The binder covers a mostly helical surface on a SiaC family regulatory phosphoprotein domain-containing protein from Imperialibacter, where a strip of acidic side chains runs beside a hydrophobic patch. All structures and binding outcomes here were computed, and none was measured experimentally.

Target sequence: MEKVYIQATDYTPFVYFDPSTGLIELKGNSNPANSNSFYQKFIVELDEYVTHESGGLTANLSFHYFNTSSSKCIFNMLKKLHKMQEAGRCVTINWYYLEEDEEMREVGEDFSDILHMNFNFITIAA

Starting antibody Fv: VH: QVQLVQSGAEVKKPGSSVKVSCKASGGTFSNSATSWVRQAPGQGLEWMGGIYELFGAANYAQKFQGRVTITADESTSTAYMELSSLRSEDTAVYYCARRGNRRDARWALGVWGQGTMVTVSS VL: QSVLTQPPSVSGAPGQRVTISCTGGNSNFELVGPVHWYQQLPGAAPKLLIYGSNKRPSGVPDRFSGSQSGTSASLAITGLQADDEADYYCQSWVKSVQRFFFGGGTQLTVL

The two are predicted to dock like this:
Amino acid sequence: MEKVYIQATDYTPFVYFDPSTGLIELKGNSNPANSNSFYQKFIVELDEYVTHESGGLTANLSFHYFNTSSSKCIFNMLKKLHKMQEAGRCVTINWYYLEEDEEMREVGEDFSDILHMNFNFITIAA
Amino acid sequence: QVQLVQSGAEVKKPGSSVKVSCKASGGTFSNSATSWVRQAPGQGLEWMGGIYELFGAANYAQKFQGRVTITADESTSTAYMELSSLRSEDTAVYYCARRGNRRDARWALGVWGQGTMVTVSS
Amino acid sequence: QSVLTQPPSVSGAPGQRVTISCTGGNSNFELVGPVHWYQQLPGAAPKLLIYGSNKRPSGVPDRFSGSQSGTSASLAITGLQADDEADYYCQSWVKSVQRFFFGGGTQLTVL
């Protein structure tokens, strides 16, 4: 398993995964031309972590925007974290959103409800 | 403005199944969740289940678990409800409805289809 | 018996005020979260009338109002009109089971 570090651009988010600490950070805008390709290395390393380790995981999710294909990738990532939680591993989800961004809050609540996972919803000042 | 248009009335025999469609038009729903609610003649509203269309995640009322299947086709903006092993007591008007977009309206059904009459008789 | 209980019928004369109650069931199912209200005119699909316990969608006159306290909610209609003759349903969504619950409905007659 390798650490994943992808620097943010105007169209793609910061992506950080540290398997040694069990930390995921996704931040910024997600509007890649091909979301499956953009997230592929991160998902491969996450899958290896889920399969070969027994540790927990903390995910800090701080999107300003993501497109439909990105939301499917994010949802599939969260499904993997849900499976970790079902297996008894400690999973913490921190969902950051601007206070005025009702839509971003609603997406997080939808994911939490669909997956039966508790999220920490954290406001960010404008 | 979003409108929900449902498929036409159906007459079915006991033991068969019915699949009702619900097409959204006149807008974009990025966070859409569609519910199915039925109403037997002279009776009240009964929630059957719903779906988060983008993710294909369906949830069902306990009474209908095992007999109802709710699906969606994002490319056509259409949700479907299929009810199997039909009985005469399944004779009802079947509505689709979508929730509101605001947080305080999140679990209210703000937009309704016109209804689809399904009659189950020999 | 439905999880949300409404009177089966209410009536009033034109210009009067009526209220329709919506109360949660026994201790196994309590009313949690906001109550929403629907009007169903004869032969029509239901229409959202009140959401979030006390808020009106655009186009709903202010003579329709809602309130909620504890396990009980109420719809009030003032200045009653003949066109208000309809069935009225309360509804809640219960997060712990992720299900929608409707009241049994109340038939309003305008005399």

Numbering is sequential along each chain. Binder residues and mutations carry HC or LC for the heavy or light chain, and residues without a prefix belong to the target.

At the start, HC Y52, HC L54, HC F55 and HC A57 of CDR-H2 lay across a surface including T68, F75, F111 and I114. In CDR-H3, HC R99 formed a salt bridge with D110, and HC R106 paired with E106, D110 and D113. LC K95 and LC Q98 also engaged D113, while framework residue HC E74 paired with K72.

## Candidate 1: HC N31R

HC N31R, in CDR-H1, was computed to be unfavorable relative to the start. The asparagine had only grazed E103, V107 and D110, whereas arginine packed against the first two and formed a salt bridge with D110. These apparent gains did not explain the result, and the mutation was dropped.

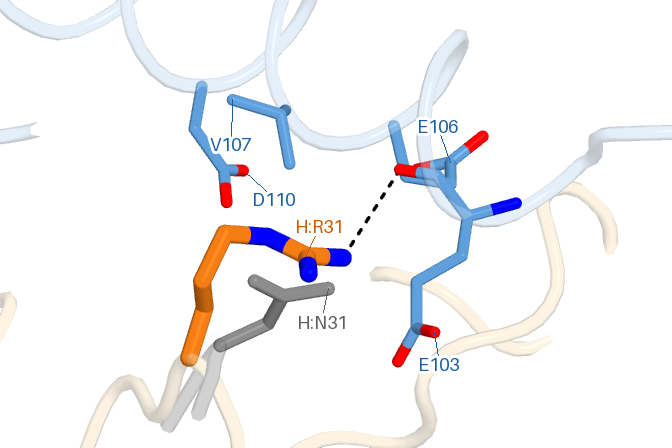
HC N31R near E103, E106, V107 and D110, with the old side chain gray, the new one orange and target residues blue. In every panel, a dashed line is a polar contact in that particular model; the description keeps to bonds found in a majority of the models.

## Candidate 2: HC F55Y

With HC F55Y, predicted binding was stronger, making this the best design so far. Phenylalanine had rested against S71, F75 and F111, and tyrosine kept the contacts with the two aromatic residues. Its hydroxyl can hydrogen-bond, but no such bond appeared in this model, so the source of the gain was unclear.

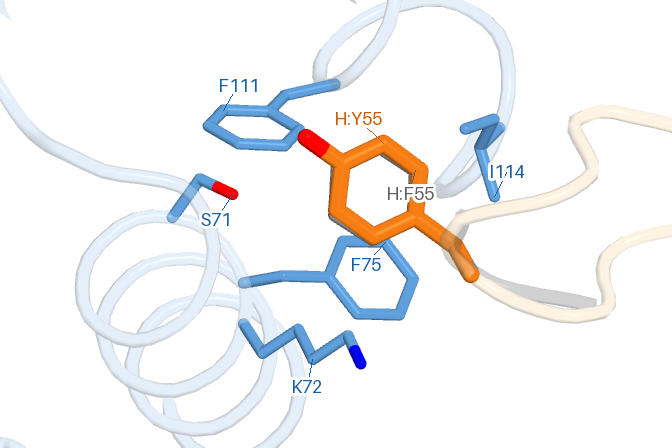
HC F55Y with S71, K72, F75, F111 and I114.

## Candidate 3: HC N31R + HC L54I

HC N31R + HC L54I gave a poorer predicted binder than candidate 2. Arginine again turned light contacts into a salt bridge with D110, this time packing against E106 and V107. Leucine had touched T68 and K72, but isoleucine, which branches nearer the backbone, kept only T68. Either mutation could have been responsible, and neither was retained.

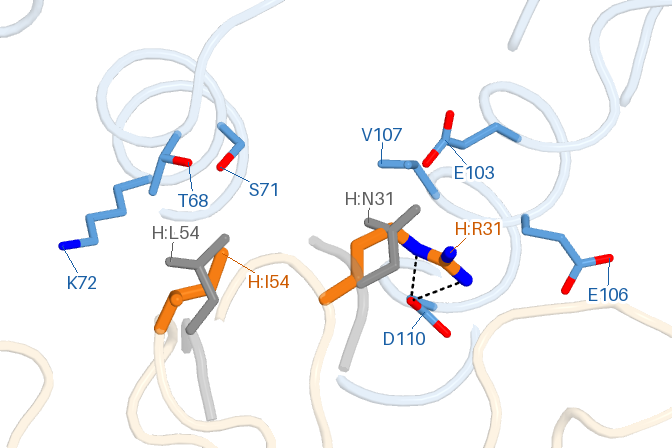
HC N31R + HC L54I with T68, S71, K72, E103, E106, V107 and D110.

## Candidate 4: HC L54F + HC R99K

Predicted binding was far weaker with HC L54F + HC R99K. Phenylalanine preserved leucine's contacts with T68 and K72, while lysine paired with E106 instead of arginine's partner, D110. A new salt bridge between HC R102 and E103 did not rescue the design. The bulkier ring or the relocated charge may have been costly, but the two were not tested separately.

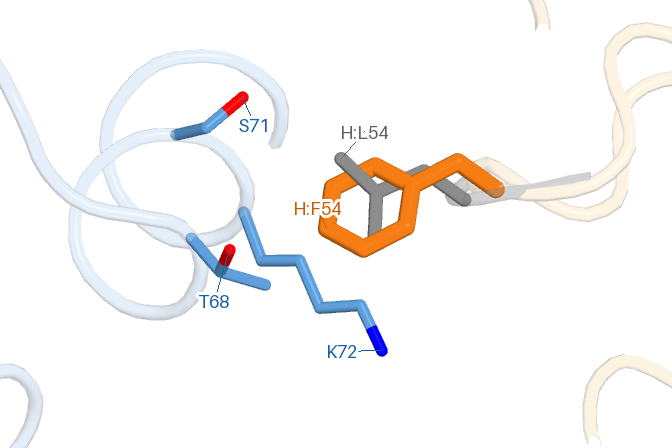
HC L54F with T68, S71 and K72.

## Candidate 5: HC Y55L

HC Y55L was predicted to diminish binding sharply. Leucine still reached F75 and F111, as tyrosine had, and also touched S71. A flat ring may fit these aromatic neighbors better than a branched aliphatic group does, although the contacts alone showed no loss.

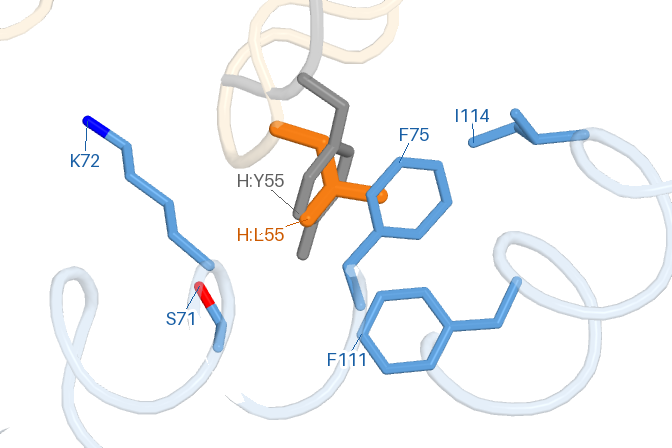
HC Y55L with S71, K72, F75, F111 and I114.

## Candidate 6: HC S30I

HC S30I, in CDR-H1, was predicted to boost binding and joined HC F55Y in the best design so far. Serine's hydrogen bond to E103 gave way to isoleucine packing against F66, T68, S71 and V107. HC Y55 also gained a hydrogen bond to S71, while HC R106 lost one to the E106 backbone. Covering nonpolar surface was probably worth more than the polar contacts given up.

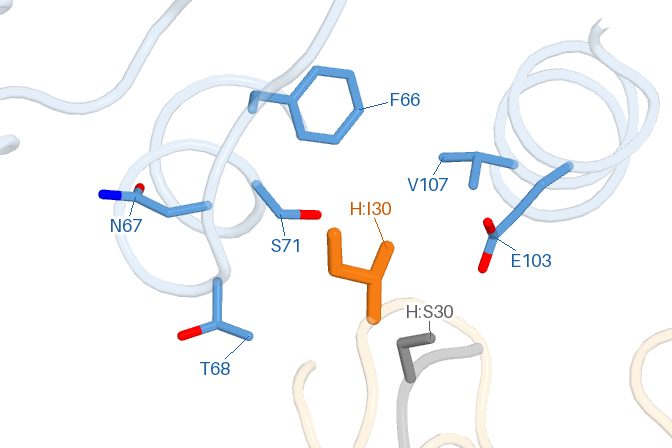
HC S30I with F66, N67, T68, S71, E103 and V107.

## Candidate 7: HC N101S

HC N101S, in CDR-H3, left predicted binding about level with candidate 6. Both asparagine and serine only brushed E106, suggesting a peripheral position. HC N31 gained a hydrogen bond to E106 without evident benefit, and the mutation was not kept.

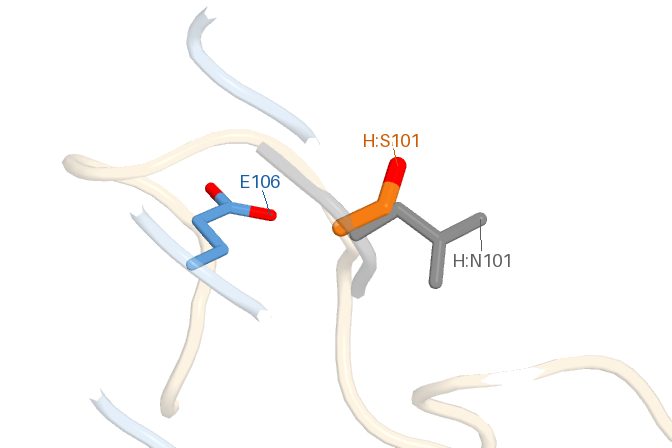
HC N101S beside E106.

## Candidate 8: HC Y55L

Tried on candidate 6, HC Y55L was again computed to be highly unfavorable. Leucine retained F75 and F111 but lost tyrosine's hydrogen bond to S71 and its packing against S71 and I114. HC I30 also lost contact with T68, and HC L54 with K72, so the substitution appeared to unsettle its neighbors.

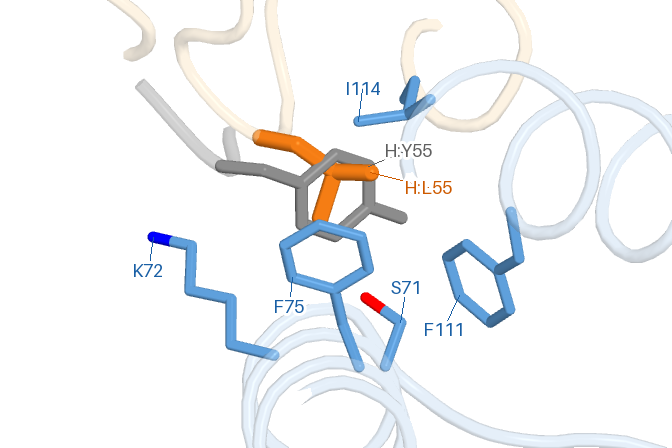
HC Y55L amid S71, K72, F75, F111 and I114.

## Candidate 9: HC W107H

Predicted binding was essentially unchanged by HC W107H, which was set aside. Tryptophan in this CDR-H3 position had skimmed D110 and D113, and histidine skimmed only D113, so the large ring probably contributed little directly. HC R99 lost its salt bridge with D110 as HC N31 gained contacts with V107 and D110, showing that this bridge could disappear without a net predicted penalty.

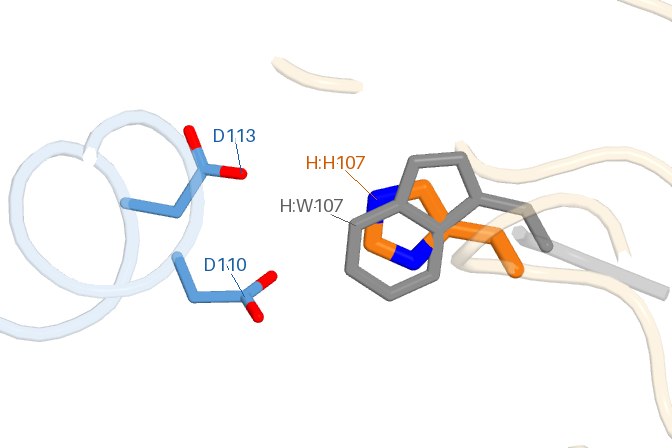
HC W107H near D110 and D113.

## Candidate 10: HC N101M

HC N101M was computed to be neutral and was not adopted. Asparagine had grazed E106, and the longer methionine merely grazed E103 as well, although HC Y52 gained a hydrogen bond to D110. Like serine, methionine seemed to find little to engage at this acidic edge.

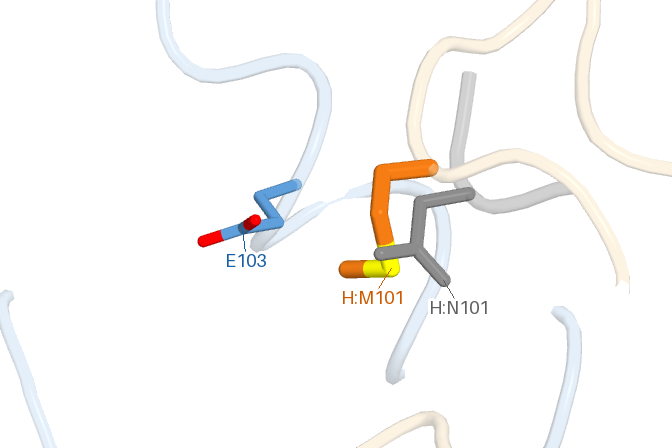
HC N101M beside E103.

## Candidate 11: HC Y55F

The reversion HC Y55F made a much poorer predicted binder than candidate 6. Phenylalanine still packed against S71, F75 and F111, but lost the S71 hydrogen bond and the I114 contact, and HC I30 came away from V107. Since only a hydroxyl had been removed, the ring alone appeared insufficient. The hydroxyl may help seat both this residue and its neighbors.

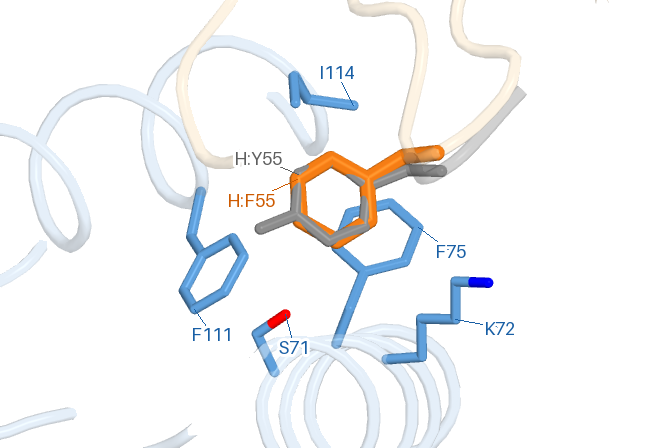
HC Y55F with S71, K72, F75, F111 and I114.

## Candidate 12: HC R103H

With HC R103H, in CDR-H3, predicted binding stayed much the same. Arginine had sat near the like-charged R105, whereas histidine avoided that encounter and both packed against and hydrogen-bonded to E106. HC Y55 lost its I114 contact, perhaps offsetting these gains, and the arginine was retained.

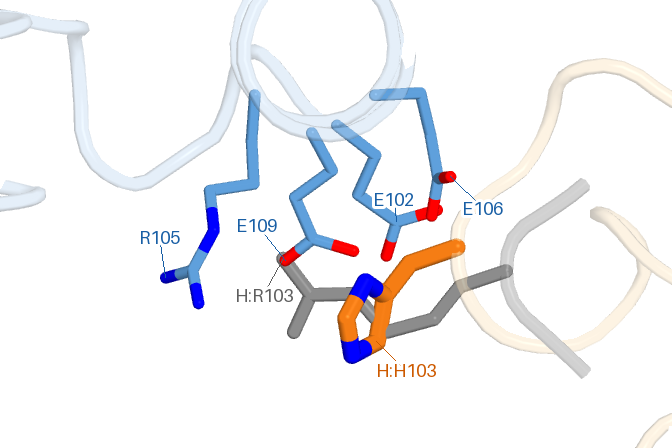
HC R103H with E102, R105, E106 and E109.

## Candidate 13: LC K95R

LC K95R, in CDR-L3, made no appreciable difference to predicted binding, so lysine stayed. Both side chains formed a salt bridge with D113, suggesting that either positive group suited this site.

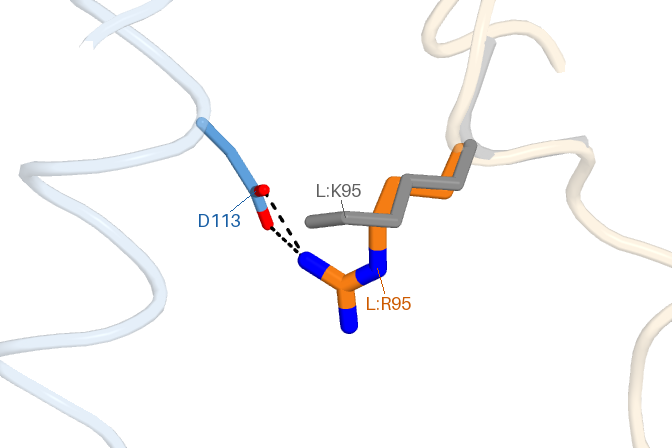
LC K95R beside D113.

## Candidate 14: HC Y55S

HC Y55S was predicted to diminish binding greatly. Of tyrosine's partners, S71, F75, F111 and I114, serine reached only F75, and HC I30 lost T68, S71 and V107. A hydroxyl on so short a side chain apparently could not replace one held out on an aromatic ring.

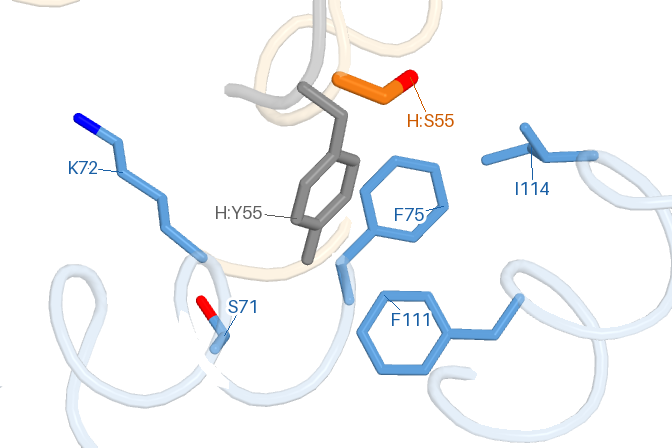
HC Y55S with S71, K72, F75, F111 and I114.

## Candidate 15: HC N31R + HC R102G

HC N31R + HC R102G was computed to be favorable, replacing candidate 6 as the best design so far. Where asparagine had made only glancing contacts, HC R31 packed against E103, E106 and V107 and formed salt bridges with E106 and D110. In CDR-H3, HC R102 had barely reached E106, and glycine lightly touched E102 and E106. The HC R103 backbone gained a hydrogen bond to E102, while HC R106 regained its bond to the E106 backbone but lost a salt bridge with E109.

Removing one arginine may have made room for another along the acidic strip, or glycine may have let the loop settle. However, HC R102G was never tested alone, and the earlier HC N31R candidates lacked HC I30, so neither mutation could be given the credit.

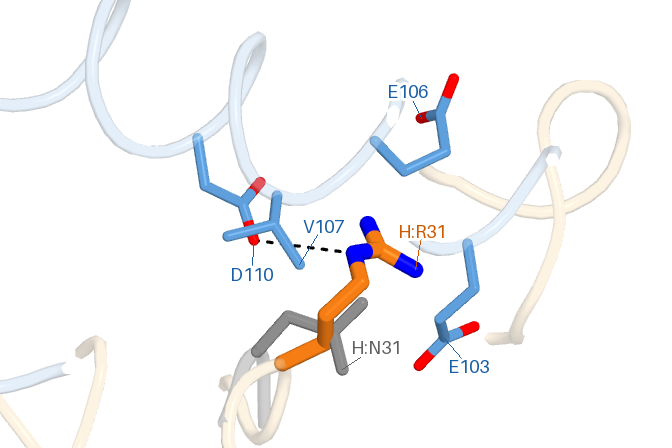
HC N31R with E103, E106, V107 and D110.

## Candidate 16: HC Y55V

Compared with candidate 15, HC Y55V gave far weaker predicted binding. Valine touched S71, K72, F75 and F111 but lacked tyrosine's S71 hydrogen bond and I114 contact. HC I30 also lost F66, S71 and V107, again suggesting that the tyrosine supported the packing around it.

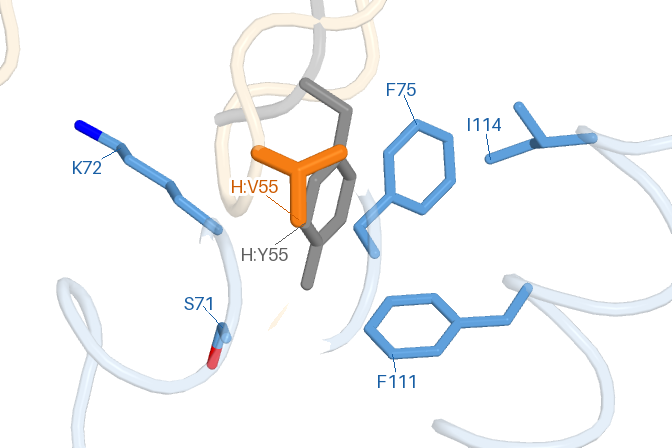
HC Y55V with S71, K72, F75, F111 and I114.

## Candidate 17: HC Y52F + HC L54F

HC Y52F + HC L54F was computed to be strongly unfavorable and was discarded. HC F52 kept tyrosine's contact with I114 but lost D110. HC F54 gave up leucine's K72 contact and spread over F66, N67, T68 and S71, with a backbone hydrogen bond to S71. HC I30 lost F66, T68 and S71, so the new ring may have displaced it, though the missing HC Y52 hydroxyl could also have mattered.

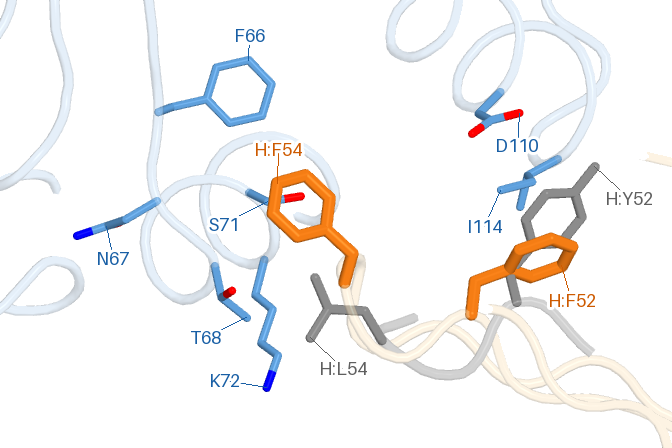
HC Y52F + HC L54F with F66, N67, T68, S71, K72, D110 and I114.

## What the target wants from a binder

The best design overall was candidate 15, carrying HC S30I + HC N31R + HC F55Y + HC R102G. It was a far better predicted binder than the start, and its interface was modelled with confidence.

Final sequence: VH: QVQLVQSGAEVKKPGSSVKVSCKASGGTFIRSATSWVRQAPGQGLEWMGGIYELYGAANYAQKFQGRVTITADESTSTAYMELSSLRSEDTAVYYCARRGNGRDARWALGVWGQGTMVTVSS VL: QSVLTQPPSVSGAPGQRVTISCTGGNSNFELVGPVHWYQQLPGAAPKLLIYGSNKRPSGVPDRFSGSQSGTSASLAITGLQADDEADYYCQSWVKSVQRFFFGGGTQLTVL

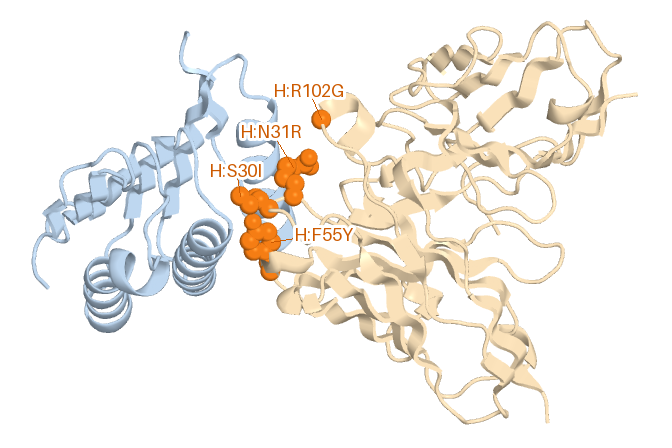
The final complex, with the target pale blue, the binder pale orange and side chains that differ from the start as orange spheres.

On the hydrophobic patch, the predictions favored tyrosine at HC 55, packing against F75, F111 and I114 and hydrogen-bonding to S71. They also favored nonpolar isoleucine over serine at HC 30, against F66, T68 and V107. HC Y52 and HC L54 flanked this core, although changes to them were only tested in combinations.

Along the acidic strip, the favored design placed positive side chains against E106, D110 and D113, through HC R31, HC R99, HC R106 and LC K95, where arginine served about as well as lysine. HC R31 was part of a predicted gain only alongside HC G102 and HC I30. The substitutions tried at HC 101, HC 103 and HC 107 mattered little.

The predictions argued against replacing HC Y55 with phenylalanine, leucine, valine or serine, against the tested combinations with a bulky ring at HC 54, and against assuming that an extra salt bridge is enough to improve a design.